The target, a Tc1-like transposase DDE domain-containing protein: MARTEDVLAVYERPHDPRFPVACFDERPCVLHGQPVEPRPPVPAQPAAGAQPAKAGRPRRESSPYVRQGTACLLAAFEPGTGQRLVEVSARRTGADYCRFVQALAAADPQAEKIVRVQDNLNTPADAVFYQHLPAAEARVLAARFEGHYTPQNASWLHMVELERSAIARHCLHQRIPTLAELTAHVTACVTQRNAARATVHWQFTLEKARTNLGRHYQKIRATNYPD

The starting design, an 88-residue minibinder: NPYKDQMLSLLQSIFDEIGEEIEAQMDKDGLTEDQKEYVREKYSIDRAEMLNYIAENDGVSKEEIFDMLLMIYFSIFRLIEYLYQQNQ

Backbone model:
């Protein structure tokens, strides 16, 4: 309850470069091996200036991929600046989290406080900085952030999930078998999206949502269900 | 608890009506079919999680139900707005 209203209030703040909002998440990403296929694959020709876009037949896939393991995708999105930071790692470790948070802090050197929105599910607490950094450095890093957590049943409030979906839909069309290939695709996608500076300009407000739900609230209120 | 079953049935009806609003908004905004499928899946998960939470917990108040419904509604329409802006 209070966390939901807290996160919504953060998203309604006007953008202020001294207090940028950064939405952080980390998620597993499944690596898929090559299909077992008797037909030879059609080589992909990268779009190079001297070569035609297509010299042969389109690539064809004919069988399910085999799972090759998992990687961890660390992501941050700043809706006010359009800045995206993504890191792919082999494992889900506190050390990887610390390095990513240090990179996030370095990306906003002019910020007085970075307003961080993050998922409460399995996201490391700031105490993890003291496990992996000297205490003075951990204190300085933690002091750069004002923390806000999405509620347990409200991960949909986490704007970084929206950006992860955009990355998946635009840049990760095919199954990716290795960490190196995943890193290359994600890095290219993030670089392109950062260059486009795709920001989010919210017009739909919480007040509008309450107004639109008015008749439904009346139906709920009219029941004998306990308050 | 007869009040709980009545509330769950009312919420299912409310979610069906909101689902029609979602479809109308996605059509109005010209979302791609892939984008619409993402919104539909997200809404389906969110509504199912809310109904299951209420079913498994006897102490969920009307105020909590209002807040959960509001958060789902707000989140879905913010998602549609996000996807619309990505198309521009």
């Amino acid at each position: 309850m209070a966390r939901t209203e807290d996160v919504l209030a953060v998203y309604e703040r006007p953008h202020d470069p001294r207090f940028p909002v950064a939405c952080f998440d980390e998620r597993p990403c499944v690596l898929h091996g090559q299909p077992v296929e008797p037909r030879p694959p059609v080589p992909a020709q990268p779009a190079a200036g001297a070569q035609p876009a297509k010299a042969g037949r389109p690539r064809r896939e004919s069988s399910p991929y085999v799972r090759q393991g998992t990687a961890c995708l660390l992501a941050a999105f700043e809706p006010g600046t359009g800045q995206r930071l993504v890191e792919v790692s082999a494992r889900r470790t506190g050390a990887d989290y610390c390095r990513f948070v240090q990179a996030l802090a370095a990306a906003d050197p002019q910020a007085e406080k970075i307003v961080r929105v993050q998922d409460n599910l399995n996201t490391p607490a700031d105490a993890v900085f003291y496990q992996h950094l000297p205490a003075a450095e951990a204190r300085v890093l933690a002091a750069r952030f004002e923390g806000h957590y999405t509620p347990q049943n409200a991960s949909w409030l986490h704007m970084v999930e929206l950006e992860r979906s955009a990355i998946a839909r635009h840049c990760l069309h095919q199954r990716i078998p290795t960490l190196a290939e995943l890193t290359a695709h994600v890095t290219a996608c993030v670089t392109q999206r950062n260059a486009a500076r795709a920001t989010v300009h919210w017009q739909f407000t919480l007040e509008k949502a309450r107004t639109n739900l008015g008749r439904h609230y009346q139906k709920i209120r009219a029941t004998n269900y306990p308050d | 608890n007869p009040y709980k079953d009545q509330m769950l049935s009312l919420l299912q009806s409310i979610f069906d009506e909101i689902g029609e609003e979602i479809e109308a908004q996605m059509d109005k905004d010209g979302l791609t079919e892939d984008q619409k499928e993402y919104v539909r899946e997200k809404y389906s998960i969110d509504r199912a999680e809310m109904l299951n939470y209420i079913a498994e917990n006897d102490g969920v108040s009307k105020e909590e139900i209002f807040d959960m419904l509001l958060m789902i509604y707000f989140s879905i329409f913010r998602l549609i707005e996000y996807l619309y802006q990505q198309n521009q």

Binder helix 3 lay across a largely hydrophobic target surface that included L8, W156, L162, W202, F204, L206 and L213. Helix 1 ran beside target R215, H216, K219 and I220, while binder K62 met the target's C-terminal tail. All structures and changes in binding described here came from computation, with nothing measured at the bench.

## Step 1: L11I/L70M/Y73W/Q86L

L11I/L70M/Y73W/Q86L decreased predicted affinity. W73 covered much the same surface as the tyrosine and reached target K208, but lost the hydrogen bond to N212. M70 gave up the leucine's contact with target L206, L86 met target H170, and I11 had no consistent partner. Either loss may have mattered, though their effects could not be separated.

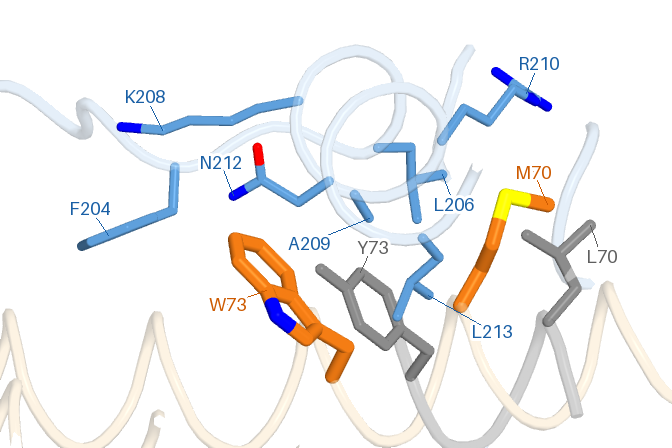
Y73W and L70M near target F204, L206, N212 and L213, with old side chains gray, new ones orange and target residues blue. Here and below, any dashes link polar atoms that lie close in one sampled model; the text counts only contacts that most of the models share.

## Step 2: E64Q/M71T/I72V

Predicted binding was essentially unchanged by E64Q/M71T/I72V. M71 had rested against target T4, L8 and W156, whereas the shorter threonine only grazed T4 and N153. Q64 eased away from target M1, and V72 lost a marginal contact with W156. These contacts appeared dispensable here, and the parent sequence was kept.

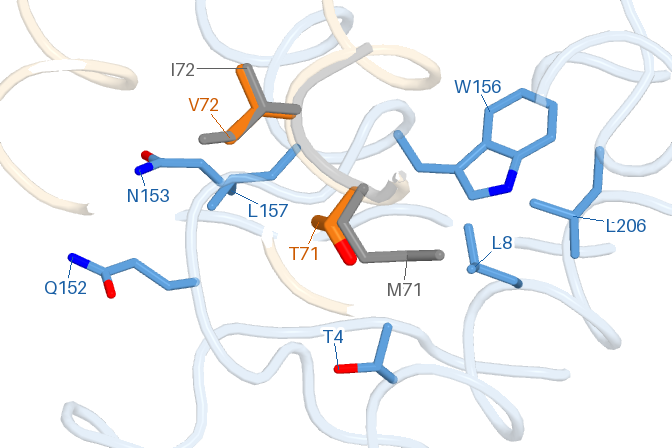
M71T and I72V with target T4, L8, N153 and W156.

## Step 3: Y3H/L69Q/R78T/E81D

Y3H/L69Q/R78T/E81D gave a poorer predicted binder. Binder R78 and E81 had both hydrogen-bonded to the backbone of target F204, and neither shorter replacement did. H3 lost the tyrosine's packing with target N224 and Y225, while Q69 traded target L213 for a hydrogen bond to Y217. Any of these could have contributed.

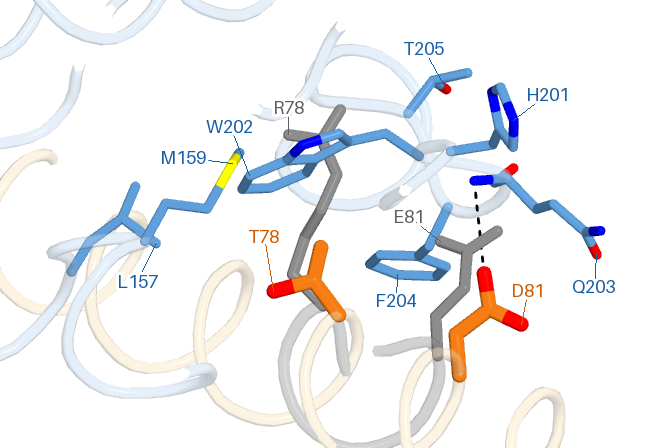
E81D and R78T beside target W202, Q203 and F204.

## Step 4: K42H/L69I/R78L

K42H/L69I/R78L left predicted affinity about level and was not kept. I69 preserved the contact with target L213, and position 42 stayed peripheral. L78 could not hydrogen-bond to the target backbone as arginine had, but nestled among M159, W202 and F204, so hydrophobic packing may have compensated.

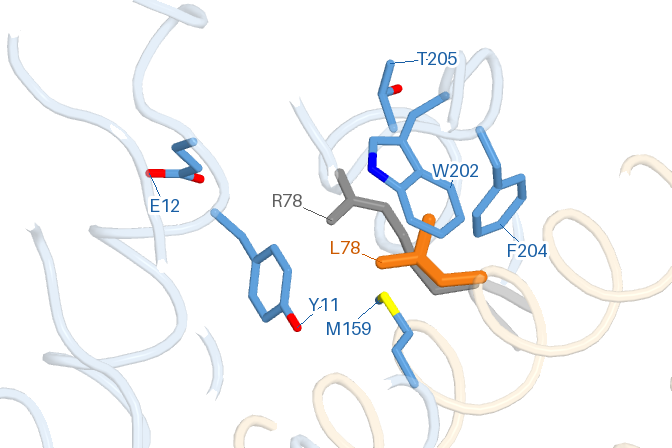
R78L with target M159, W202 and F204.

## Step 5: E49K

With E49K, predicted affinity increased. The glutamate on helix 2 had made no lasting contact, while the lysine brushed target Q152, N153 and S155, and binder R78 gained packing against target F204. Such light contacts explained little, although a more favorable local charge was one possibility. This became the parent sequence.

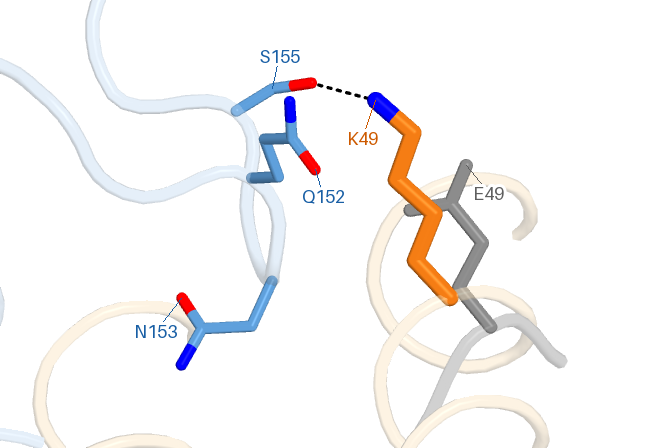
E49K beside target Q152, N153 and S155.

## Step 6: F74I

The F74I variant was predicted to bind more weakly. From the middle of helix 3, the phenylalanine had touched target Y11, F204, T205, L206 and A209. Isoleucine picked up L8 but lost Y11 and T205, suggesting that the smaller, branched side chain filled this pocket less well in this parent sequence.

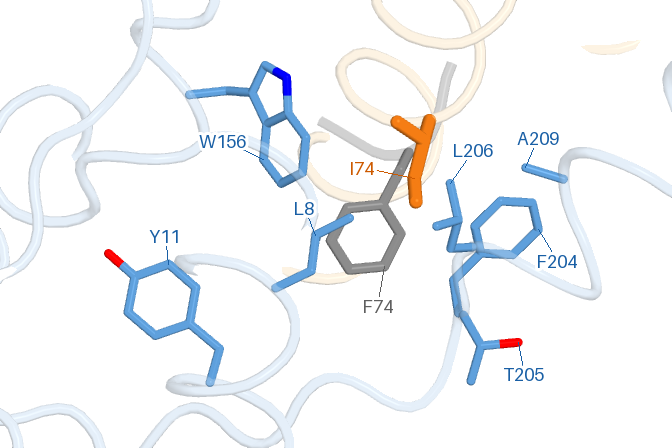
F74I among target L8, Y11, F204 and L206.

## Step 7: I45E

I45E made no appreciable difference to predicted affinity and was set aside. Neither side chain at this helix 2 position engaged the target consistently, which probably explained why a new charge was tolerated.

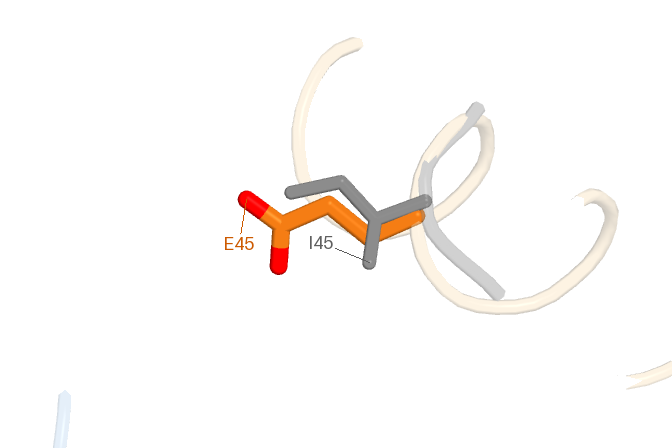
I45E, with no target residue near enough to draw.

## Step 8: L10W/L79M/E81K/Q86L

Predicted affinity fell with L10W/L79M/E81K/Q86L. E81 had hydrogen-bonded to the backbone of target Q203 and F204; lysine, whose side chain cannot accept bonds from backbone amides, merely skimmed F204. L86 lost the glutamine's hydrogen bond to target E163, W10 moved from target K219 and I220 to T223, and M79 settled against target L162. The missing polar bonds were a plausible cause, but were not isolated.

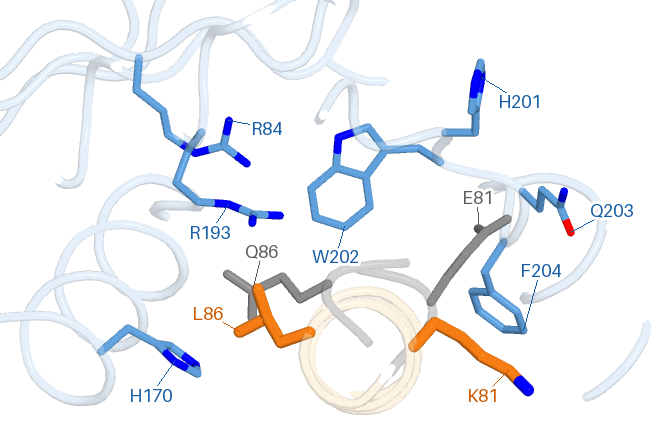
E81K and Q86L with target H170, R193, Q203 and F204.

## Step 9: E17D/F74I/Q85L

E17D/F74I/Q85L was a poorer predicted binder than the parent sequence. The shorter D17 held the salt bridge to target K219 but not the one to R215. I74 again exchanged target Y11 and T205 for L8, and L85 lost the glutamine's hydrogen bond to the backbone of target H201. Given step 6, F74I alone might have accounted for the decline.

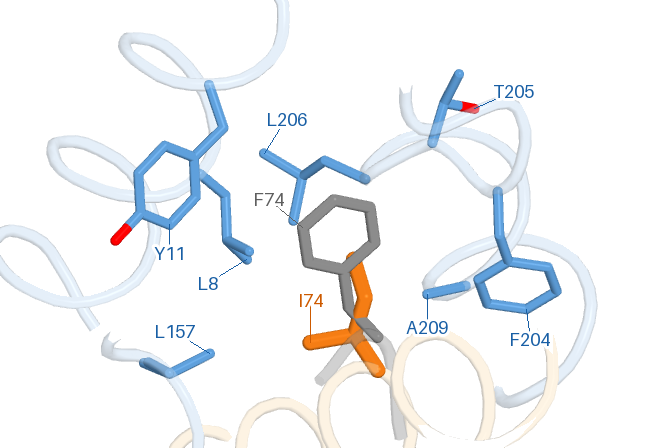
F74I with target L8, Y11, F204 and A209.

## Step 10: L69D

L69D lowered predicted affinity. The leucine on helix 3 had lain against target L213; aspartate stayed there and added a hydrogen bond to Y217. The cost of stripping water from a carboxylate in this hydrophobic patch probably outweighed that bond. Binder E17 also lost its salt bridge to target R215.

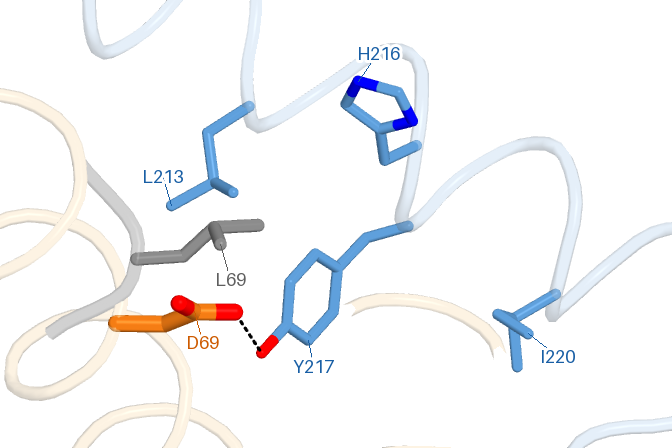
L69D near target L213, H216, Y217 and I220.

## Step 11: E63Q

The E63Q variant was predicted to bind about as tightly as the parent sequence, which was retained. Neither residue had a regular target partner from this position early in helix 3, so the charge seemed to matter little on its own.

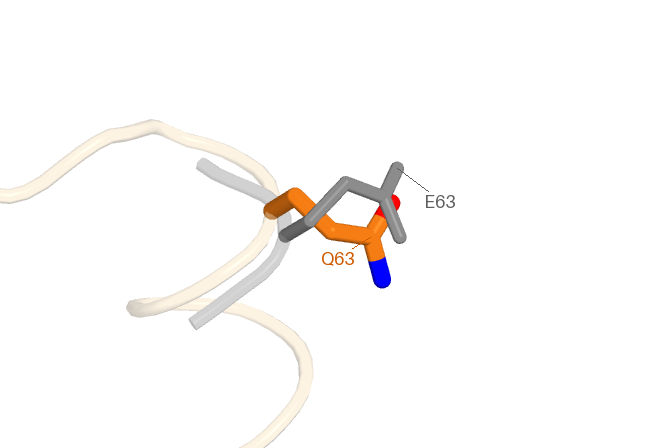
E63Q, with no target residue within drawing distance.

## Step 12: D67Y/F77M/E81Q/Q86E

Together, D67Y/F77M/E81Q/Q86E weakened predicted binding. Y67 removed a like-charge pairing with target E5, and E86 swapped a hydrogen bond to target E163 for salt bridges with R169 and R193. However, Y67 made only glancing contacts, Q81 lost the bond to the target Q203 backbone, and M77 met target F204 without an aromatic ring. Better-looking charge pairing was evidently not enough.

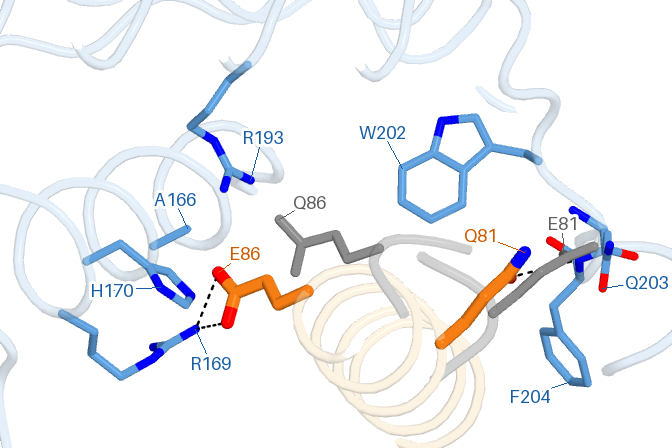
E81Q and Q86E with target R169, R193, Q203 and F204.

## Step 13: I45E/A48D/E63Q

I45E/A48D/E63Q produced a better predicted binder and was carried forward. Q63 now touched target M1, binder M71 reached target V7, and the binder F66 backbone hydrogen-bonded to target Y217. Positions 45 and 48 remained clear of the target. Since I45E and E63Q had each been neutral, the gain pointed to A48D or to the combination, though the contacts offered no clear mechanism.

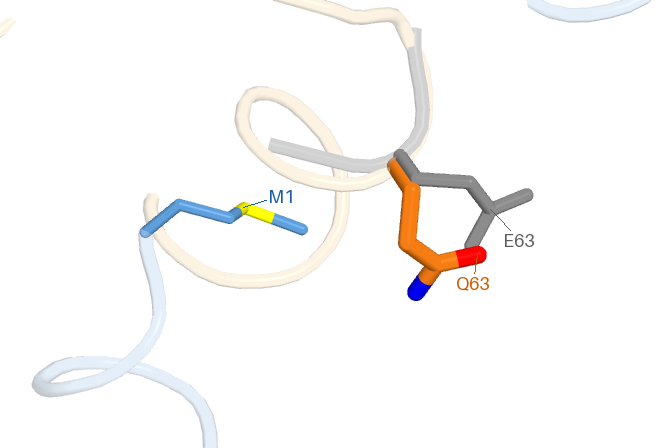
E63Q beside target M1.

## Step 14: E17D/I18M/D34E/F74I

E17D/I18M/D34E/F74I was predicted to bind more tightly and became the parent sequence. M18 reached target L213 where isoleucine had touched H216, E34 came just within reach of target R169, and D17 again lost target R215. I74 contacted less of the pocket than phenylalanine but this time kept target Y11. Binder M71 also gained target Y11, and binder K49 hydrogen-bonded to the target P151 backbone.

F74I had been unfavorable alone, so its cost was presumably offset or removed in this setting. No single mutation could be credited.

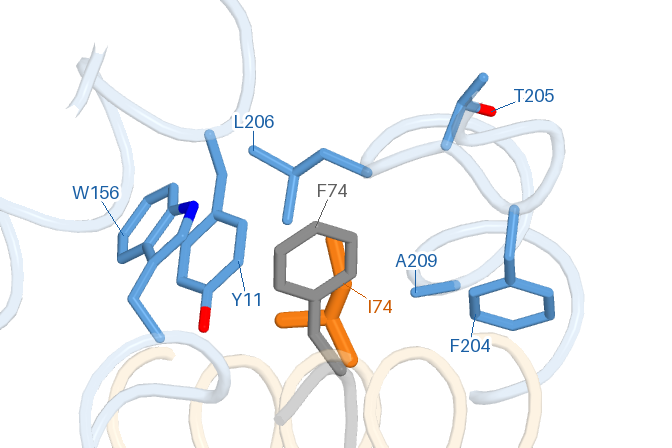
F74I among target Y11, W156, F204 and L206.

## Step 15: I14L/K49L/Y82V

I14L/K49L/Y82V decreased predicted affinity sharply. Near the end of helix 3, Y82 had filled a pocket of target F77, M159, L162, V200 and W202 while hydrogen-bonding to E163; valine retained only W202. L49 lost the bond to target P151 and lay against N153, whereas L14 kept the isoleucine's partners. Emptying the tyrosine pocket was the likeliest cause, although removing the lysine favored in step 5 may have contributed.

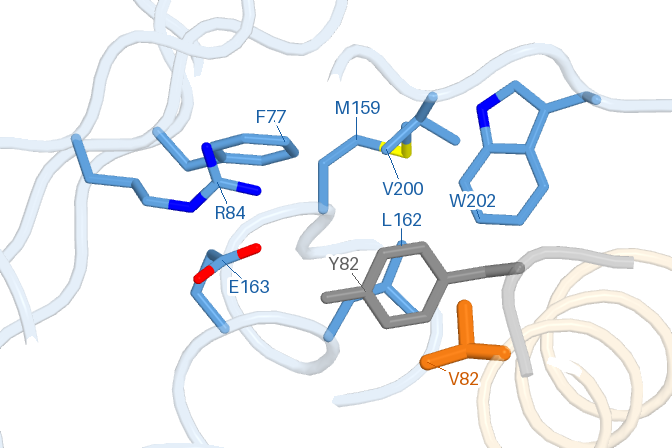
Y82V with target F77, M159, L162, E163, V200 and W202.

## The final design

The best design came from step 14 and was a far better predicted binder than the start. It carried E17D/I18M/D34E/I45E/A48D/E49K/E63Q/F74I.

Its sequence: NPYKDQMLSLLQSIFDDMGEEIEAQMDKDGLTEEQKEYVREKYSEDRDKMLNYIAENDGVSKQEIFDMLLMIYISIFRLIEYLYQQNQ

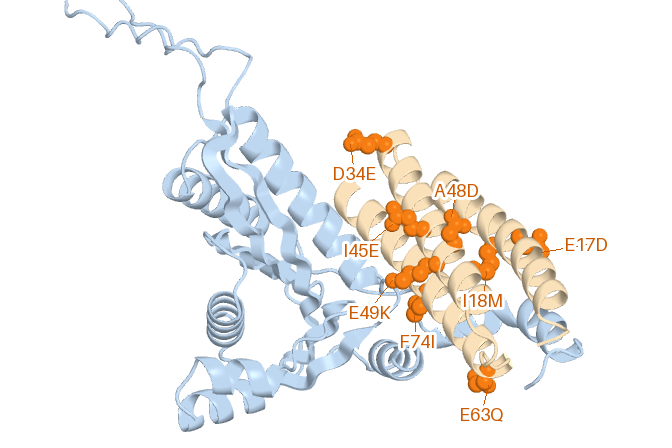
The final complex, with the target pale blue, the binder pale orange and side chains that differ from the start as orange spheres.

## What the target wants

The predictions favored a hydrophobic face on helix 3, with binder L70, Y73, I74 and F77 covering the target surface from F204 to L213. Binder position 74 took phenylalanine or isoleucine depending on the surrounding sequence. Further along, the best models had a tyrosine at 82 in the pocket beside target W202 and a long hydrogen-bond acceptor, glutamate, at 81 against the target Q203 and F204 backbone. Every variant altering binder 81 or 82 fared worse, although each carried other mutations too.

Around this core, the predictions favored lysine over glutamate at binder 49 and accommodated acidic residues at 45 and 48. Helix 1 supplied nonpolar side chains for target L213 and I220, and acids for R215 and K219. Binder K62 and F66 held the target's C-terminal region in the models but were never varied.

The predictions argued against a carboxylate at binder 69, where leucine or isoleucine fitted, and, less directly, against shrinking Y82 or shortening, neutralizing or reversing the charge of E81. They also discouraged giving up established packing and backbone hydrogen bonds for new polar contacts elsewhere.